# A minibinder against a Hyphomicrobiales aryl-sulfate sulfotransferase

The binder covered a largely helical face of the target, with aromatic and aliphatic side chains in the middle, acidic residues and short strands at one edge, and basic residues at the other. The target was an aryl-sulfate sulfotransferase from Hyphomicrobiales, possibly just one domain of it, and the binder was a helical protein of 75 residues.

Target sequence: MKTAIIKRSIVLDGHKTSVSLENEFWDGLREIAERNRANVSSLVRQIDHERKAGNLSSAIRVYVFNHFRARNKSEQPAAVEQPVRQPALSA

Starting binder: SSSESFLSLARALYESNPPVFADTFAEMMKQAGDREDAREIAEVFRAVLEENRENLSPELRELLRIVERVLAALQ

This is the structural model for those sequences.
Amino acid sequence: MKTAIIKRSIVLDGHKTSVSLENEFWDGLREIAERNRANVSSLVRQIDHERKAGNLSSAIRVYVFNHFRARNKSEQPAAVEQPVRQPALSA
Amino acid sequence: SSSESFLSLARALYESNPPVFADTFAEMMKQAGDREDAREIAEVFRAVLEENRENLSPELRELLRIVERVLAALQ
């Protein structure tokens, strides 16, 4: 089976949640977690808390896609800590 | 393995769930930060649709037209 959908149970906030993803997306999650010195469960929890899409599997797919699409930027945009600067200029 | 390619992820999604493939394209385009990001997304999704050209549903044929229009506009 070239593209297998694998269902895994992940504990999120004290509850078991089923996540179904293709192998390639599980591999992508694992790679991202390794680079961040984290595990897949904590990454999934973060995605779930920030989710805008309707279901968790879809949110994870977009997250993984965006990670590999943005790889030309080896770092996140600088986390420059600035006070509120200029919201007025955009008005 | 070597890092998963954007193309291999798109193929996997198309094969498993074509409606979700289409929805994912739309969401990624909405989140695209600039023209280069948008071009990259559209090129990969077009490649997968073209590989499956003879089997596209009417909805996915319409998606192919949209993707081609996006690429023409980003040239």

All structures and binding changes described here came from a computational model, and none was observed in an experiment. Each step mutated the reference, meaning the best binder so far, and was compared with it.

At the start, binder helix 1 ran from target I5 and E22 across F25, V64 and F65. Helix 2 met target V62 and F65, and helix 3 reached target R69.

## Helix 1 and the nonpolar patch

Step 1 was L9M/Q31W. Binder L9, in helix 1, had packed against target E24, F25, V64 and F65, while Q31, in helix 2, had only grazed target V62 and N66. The pair was expected to hurt. The model could not place the variant reliably, so its contacts were unknown, and either the flexible methionine or the bulky tryptophan could have been responsible.

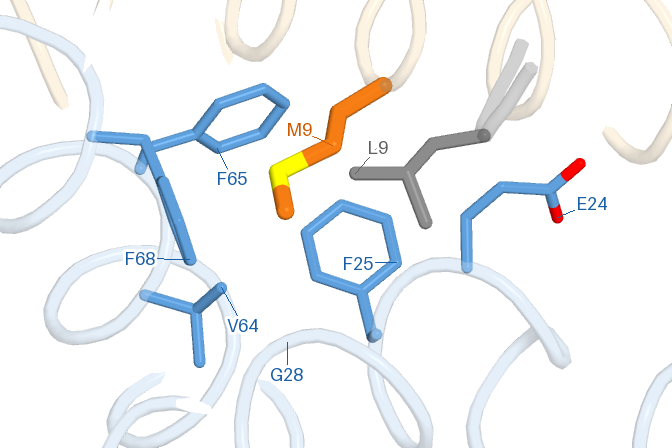
L9M, with the old side chain in gray, the new one in orange and target residues, including E24, F25, V64 and F65, in blue. Here and below, any dashes link polar atoms that lie close in one sampled model; the text counts only contacts that most of the models share.

In step 2, L9W/E15T changed the same leucine along with binder E15, which had brushed target T3 from farther along helix 1. This variant came out far behind in the prediction. No dependable binding arrangement emerged. Tryptophan may have been too large for the leucine's space, though the threonine's part could not be separated.

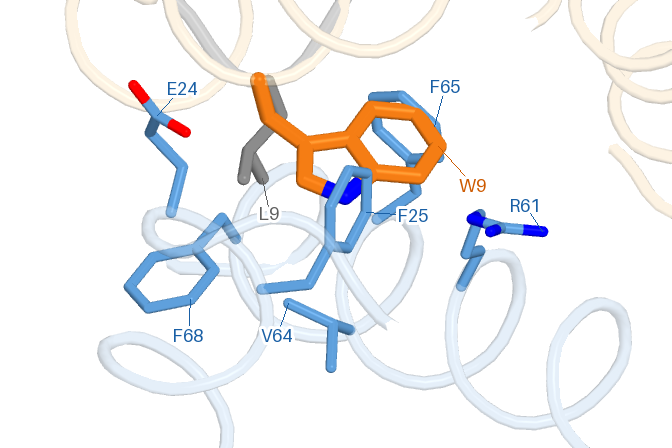
L9W laid onto the earlier design's pose, near target E24, F25, V64 and F65.

Step 3, L9V/A12Y, shortened the leucine and enlarged binder A12, which had rested on target E22 and E24 one turn away. It was predicted to destabilize the complex severely, and the binder's position became uncertain. Valine might have underfilled the patch, or tyrosine might have crowded the glutamates.

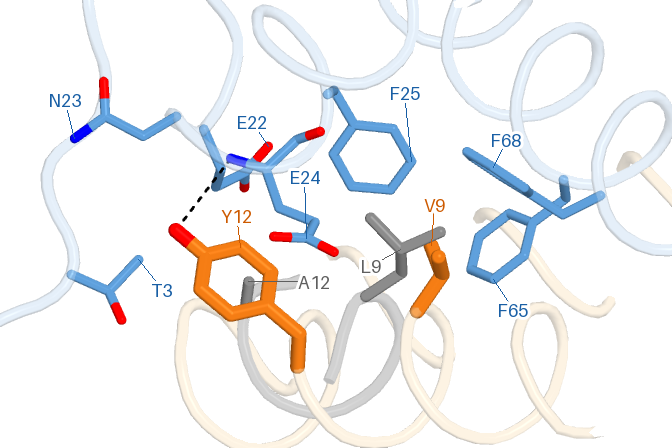
L9V/A12Y beside target E22, E24, F25 and F65.

E4D/L9F followed in step 4, pairing another replacement of the packed leucine with a change at binder E4, which had no lasting target contact. The result was expected to be a weaker binder. D4 also stayed clear of the target, while F9 kept the leucine's partners and added target F68, which binder F6 now reached too. The added contacts did not explain the loss, though a flat ring may have fitted less well than a branched chain.

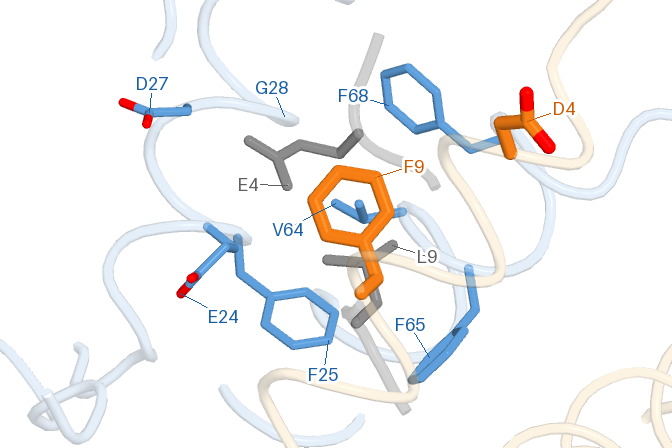
E4D/L9F, with target E24, F25, V64, F65 and F68.

Step 5 made A72R in binder helix 4, where the alanine had not engaged the target. The prediction was essentially unchanged, and the mutation was not kept. The arginine found no steady partner either, probably because it lay too far from the interface.

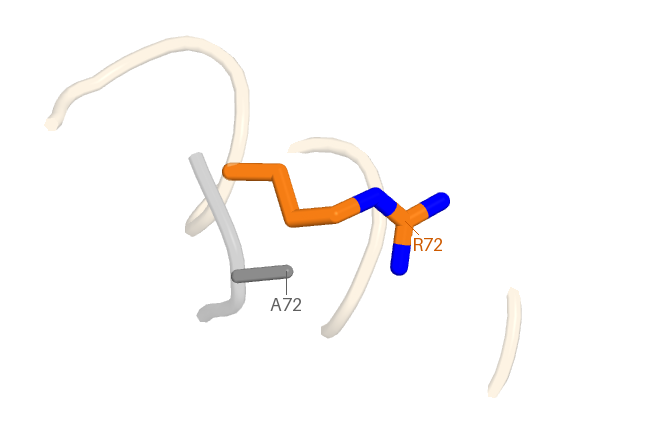
A72R, with no target residue near enough to draw.

Step 6 combined L9F, in the nonpolar patch, with E40K in helix 3, where the glutamate had lightly touched target R69 and N72. The combination came out behind in the prediction and could not be docked with confidence. Lysine beside R69 might have been repelled, but the phenylalanine had also been part of the loss in step 4.

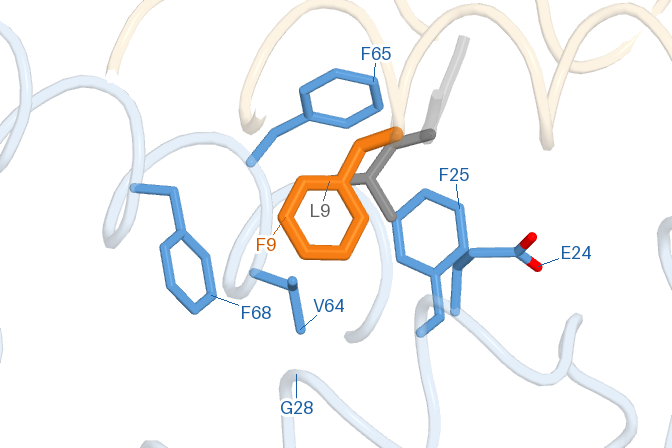
L9F among target E24, F25, V64, F65 and F68.

In step 7, L9W alone replaced the leucine lying against target E24, F25, V64 and F65. It was expected to hurt badly, and again the binder had no well-defined position. Tryptophan was therefore enough for a loss like that of step 2, plausibly because its double ring did not fit.

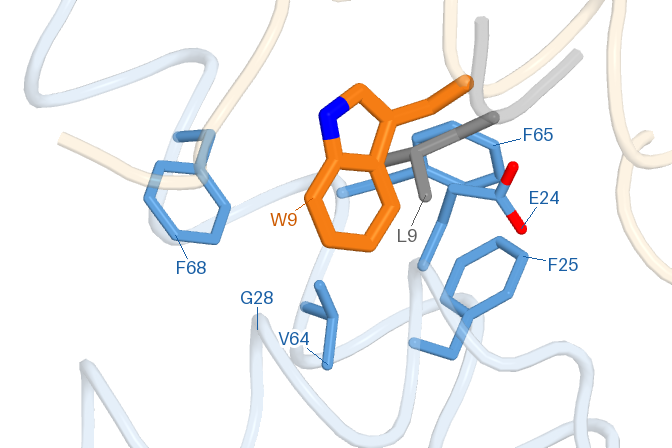
L9W next to target F25, V64, F65 and F68.

Step 8, L9N, put a polar side chain of similar size into that same patch. The model predicted that it would destabilize the complex. N9 still touched target E24, F25 and F65 but lost V64, and binder E40 picked up target K73. An amide probably paid a price for leaving water to sit among nonpolar groups.

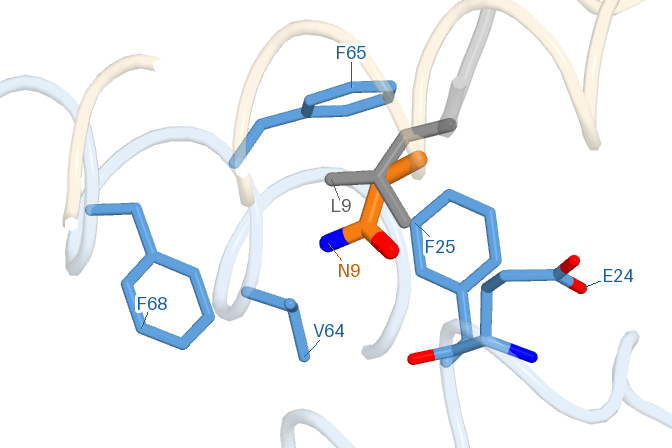
L9N, with target E24, F25, V64, F65 and F68.

## The ends of helix 1 and the basic rim

Step 9, S3Y/V70A, altered binder residues in helices 1 and 4, neither of which had a persistent target contact. The variant came out level in the prediction and was set aside. Both new side chains stayed out of the interface. A salt bridge appeared between binder E40 and target R69, without evident benefit.

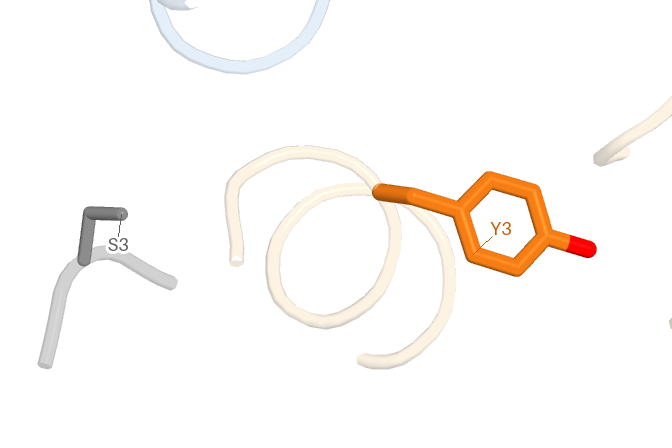
S3Y, with the old binder laid onto the new pose and no target residue close enough to show.

Step 10 reversed a charge with E15R, at the helix 1 position that had skimmed target T3. This was expected to help, and the variant became the reference. R15 made only light contact with target E24. Binder E40 formed a salt bridge to target R69, while binder S16 stopped packing on target I5 and E22. The likeliest reason for the gain was electrostatic, since a positive charge had replaced a negative one near the target's acidic edge.

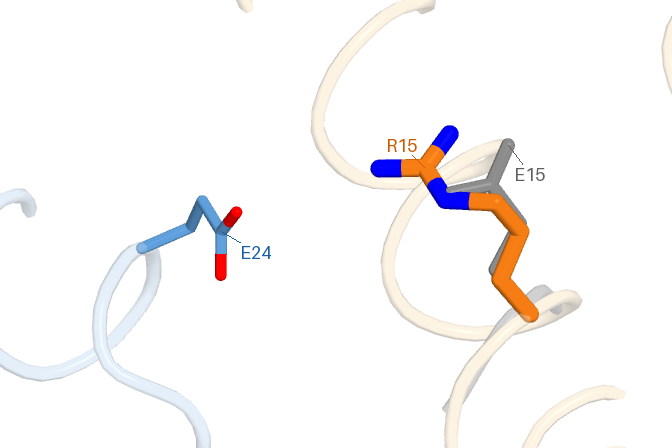
E15R near target E24, with the old binder laid onto the new pose.

Step 11 was F6M/E40L. Binder F6 had lain against target F65 and R69, and E40 had packed on R69 and formed a salt bridge with it. The variant came out far ahead in the prediction, and both mutations were carried forward. M6 packed on target F68 and R69, and L40 on R69 and N72. Binder A12 and S16 regained target E22, and S16 also I5, while binder L13 lost target F65 and binder V20 lost target R61. Nonpolar packing around the arginine's long stem may have been worth more than an exposed salt bridge, but neither mutation could be credited alone.

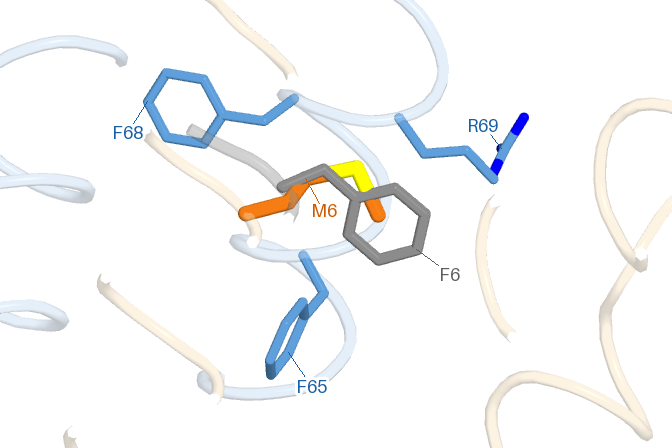
F6M beside target F65, F68 and R69.

## The central patch and its flanks

In step 12, L9K placed a charge where the leucine now contacted target E24, F25, V64, F65 and F68. It was expected to be a much weaker binder, and the model settled on no reliable complex. Burying a charge among aromatic rings was probably too costly, even with E24 nearby. Together with the earlier variants, this suggested that the site needed leucine's shape as well as its nonpolar character.

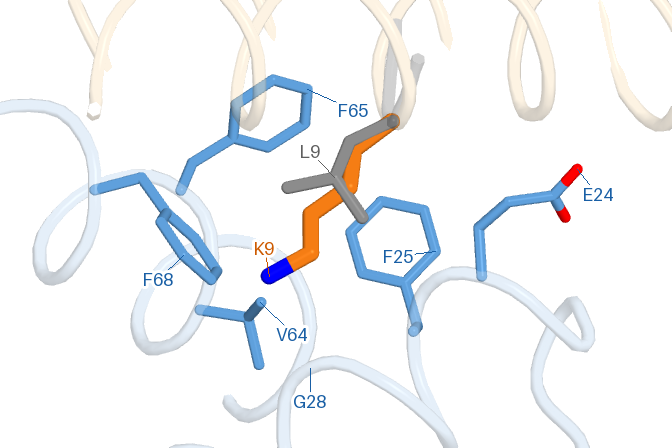
L9K laid onto the earlier design's pose, among target E24, F25, V64, F65 and F68.

Step 13, D37Q, neutralized a helix 3 aspartate that had formed salt bridges with target R69 and K73. The mutation was predicted to destabilize the complex. Q37 packed on R69 and hydrogen-bonded to it, but both salt bridges were gone. A neutral amide apparently could not stand in for a negative charge on this basic rim.

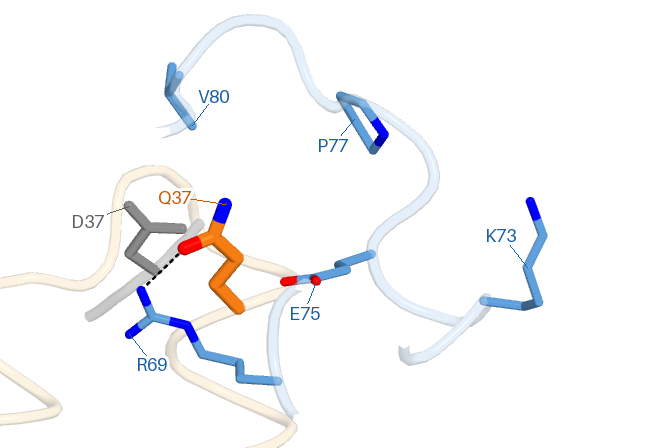
D37Q, with target R69 and K73.

Step 14, L13F/D37E, lengthened that aspartate and enlarged binder L13, which had packed on target F25 and R61 from helix 1. The pair was expected to hurt considerably. F13 kept the same partners, and E37 kept the salt bridge to R69 but merely packed on K73. Binder A10 and T24 lost target F65, while binder M6 gained it. The larger side chains may have shifted the binder on F65, though the blame could not be divided.

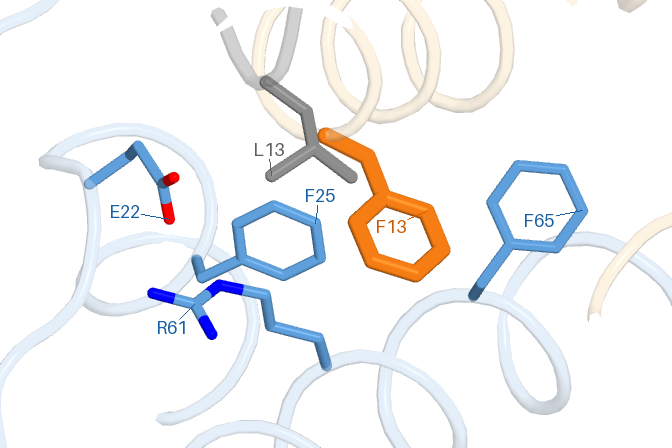
L13F near target E22, F25, R61 and F65.

M28I/E36S made up step 15. Binder M28, in helix 2, had rested on target F65, and E36, in helix 3, on target K73. The predicted effect was neutral, so the reference stayed. I28 held F65 and added target V62, while S36 scarcely reached K73. Binder S2 gained hydrogen bonds to target N72 and M6 reached F65, but binder A10 and T24 lost F65 and L40 lost R69. These gains and losses may have cancelled.

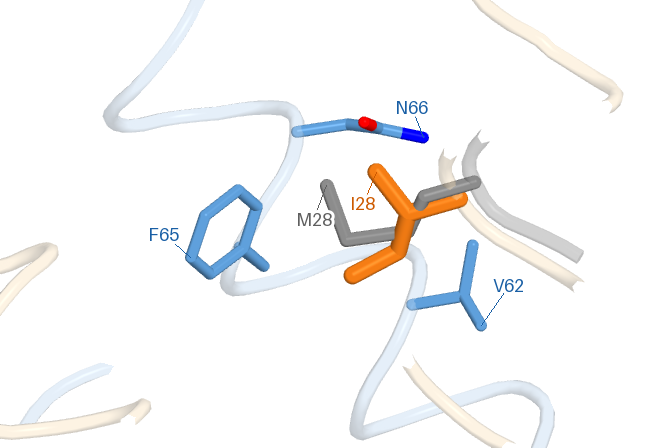
M28I against target V62, F65 and N66.

Step 16, A10L/A12L, enlarged two helix 1 alanines, A10 facing target F65 and A12 facing target E22 and E24. The variant fell far behind in the prediction, with no trustworthy placement on the target. At least one alanine probably sat too close to the surface to allow a larger side chain. That would also fit step 3, although neither position was tested alone.

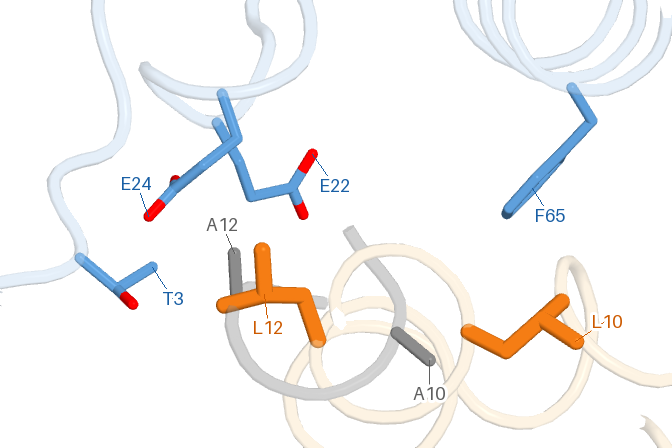
A10L/A12L, with target T3, E22, E24 and F65.

## Around target F68, R69 and N72

Step 17 introduced S5T/I41T. Binder S5, early in helix 1, had touched target F68, and I41, in helix 3, had packed on target R69. The pair was predicted to stabilize the complex and was adopted into the reference. T5 stayed on F68, and T41 hydrogen-bonded to R69. Binder S2 gained packing on F68 and hydrogen bonds to target E75 and the backbone of N72, while binder L9 lost F68 and D37 lost its salt bridge to R69. The extra methyl at position 5, the hydroxyl at 41 or the closer hold of S2 could each have contributed.

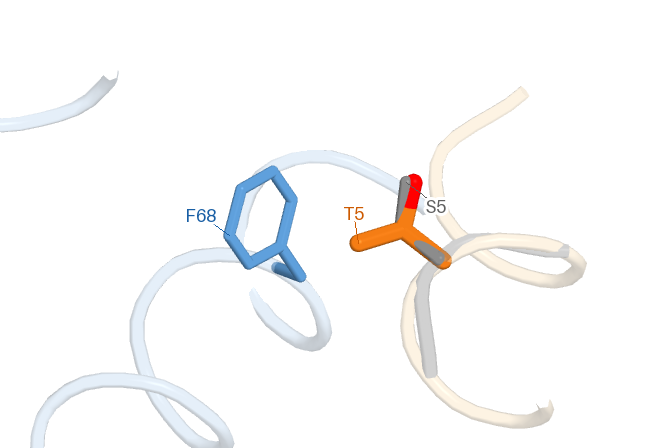
S5T beside target F68.

In step 18, M28L replaced the methionine that packed on target F65 and R69 and hydrogen-bonded to R69 through its backbone. It was expected to make no real difference and was not retained. L28 preserved those contacts, and binder M6 gained F65. As step 15 had hinted, this position seemed to accept several medium-sized nonpolar side chains.

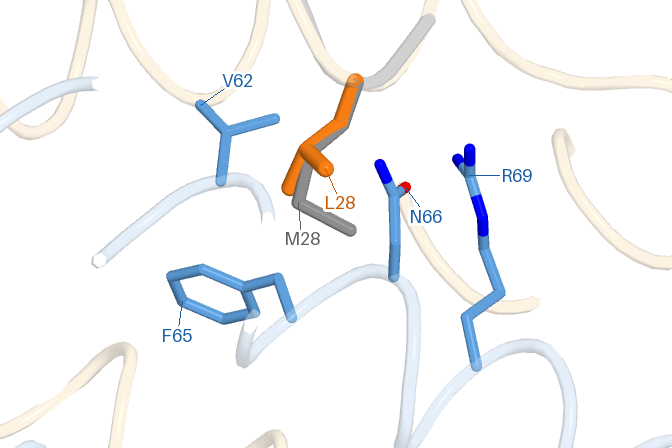
M28L near target V62, F65, N66 and R69, with the old binder laid onto the new pose.

Step 19 was S8E/L40E. Binder S8, in helix 1, had made glancing contact with target E24, and L40 had packed on target R69 and N72. The variant was expected to be a weaker binder. E8 remained marginal to E24, while E40 packed on N72 and hydrogen-bonded to it but left R69. Binder S2 traded its hydrogen bond to the N72 backbone for one to target R71. Lost leucine packing would agree with step 11, but repulsion between E8 and E24 was also possible.

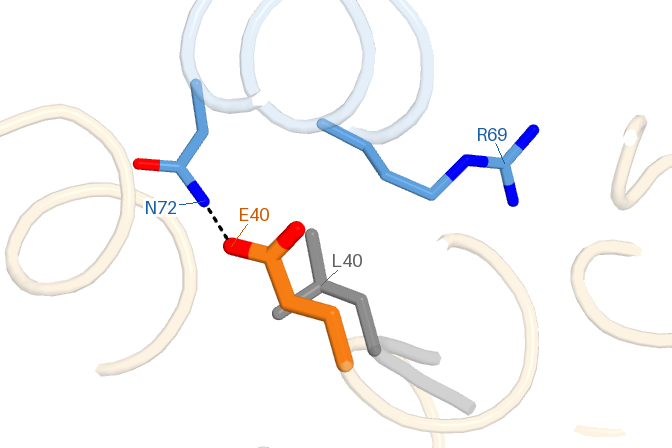
L40E, with target R69 and N72.

## The whole interface

The best design was the reference from step 17, carrying S5T/F6M/E15R/E40L/I41T. It came out far ahead of the start in the prediction, and its interface was modelled with confidence.

Final binder: SSSETMLSLARALYRSNPPVFADTFAEMMKQAGDREDARLTAEVFRAVLEENRENLSPELRELLRIVERVLAALQ

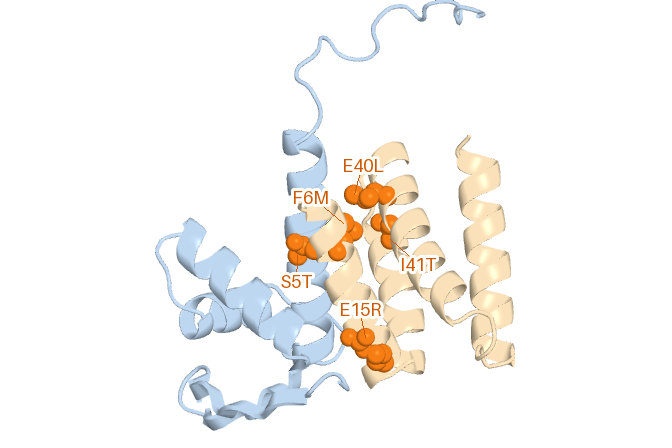
The final complex, with the target in pale blue, the binder in pale orange and the side chains that differ from the start as orange spheres.

At the center, the predictions favored a close nonpolar fit over target F25, V64 and F65. Binder position 9 needed leucine, as every variant that replaced it fell behind. The best design kept small alanines at 10 and 12 and leucine at 13, while position 28 accepted methionine, leucine or isoleucine.

On the basic rim, the predictions favored a mixture of packing and polar contacts. Binder M6 and L40 lay against target R69, T41 hydrogen-bonded to it, and T5 and S2 covered target F68, although these gains came from paired mutations. Aspartate was preferred at binder position 37, ending in a salt bridge to target K73. At the acidic edge, arginine was preferred to glutamate at position 15, and in the final model it hydrogen-bonded to target T3.

The predictions argued against bulky, polar or charged replacements at binder position 9 and against neutralizing D37. Less certainly, they disfavored enlarging positions 10, 12 and 13 or placing a charge at 40. Mutations away from the interface brought no predicted gain.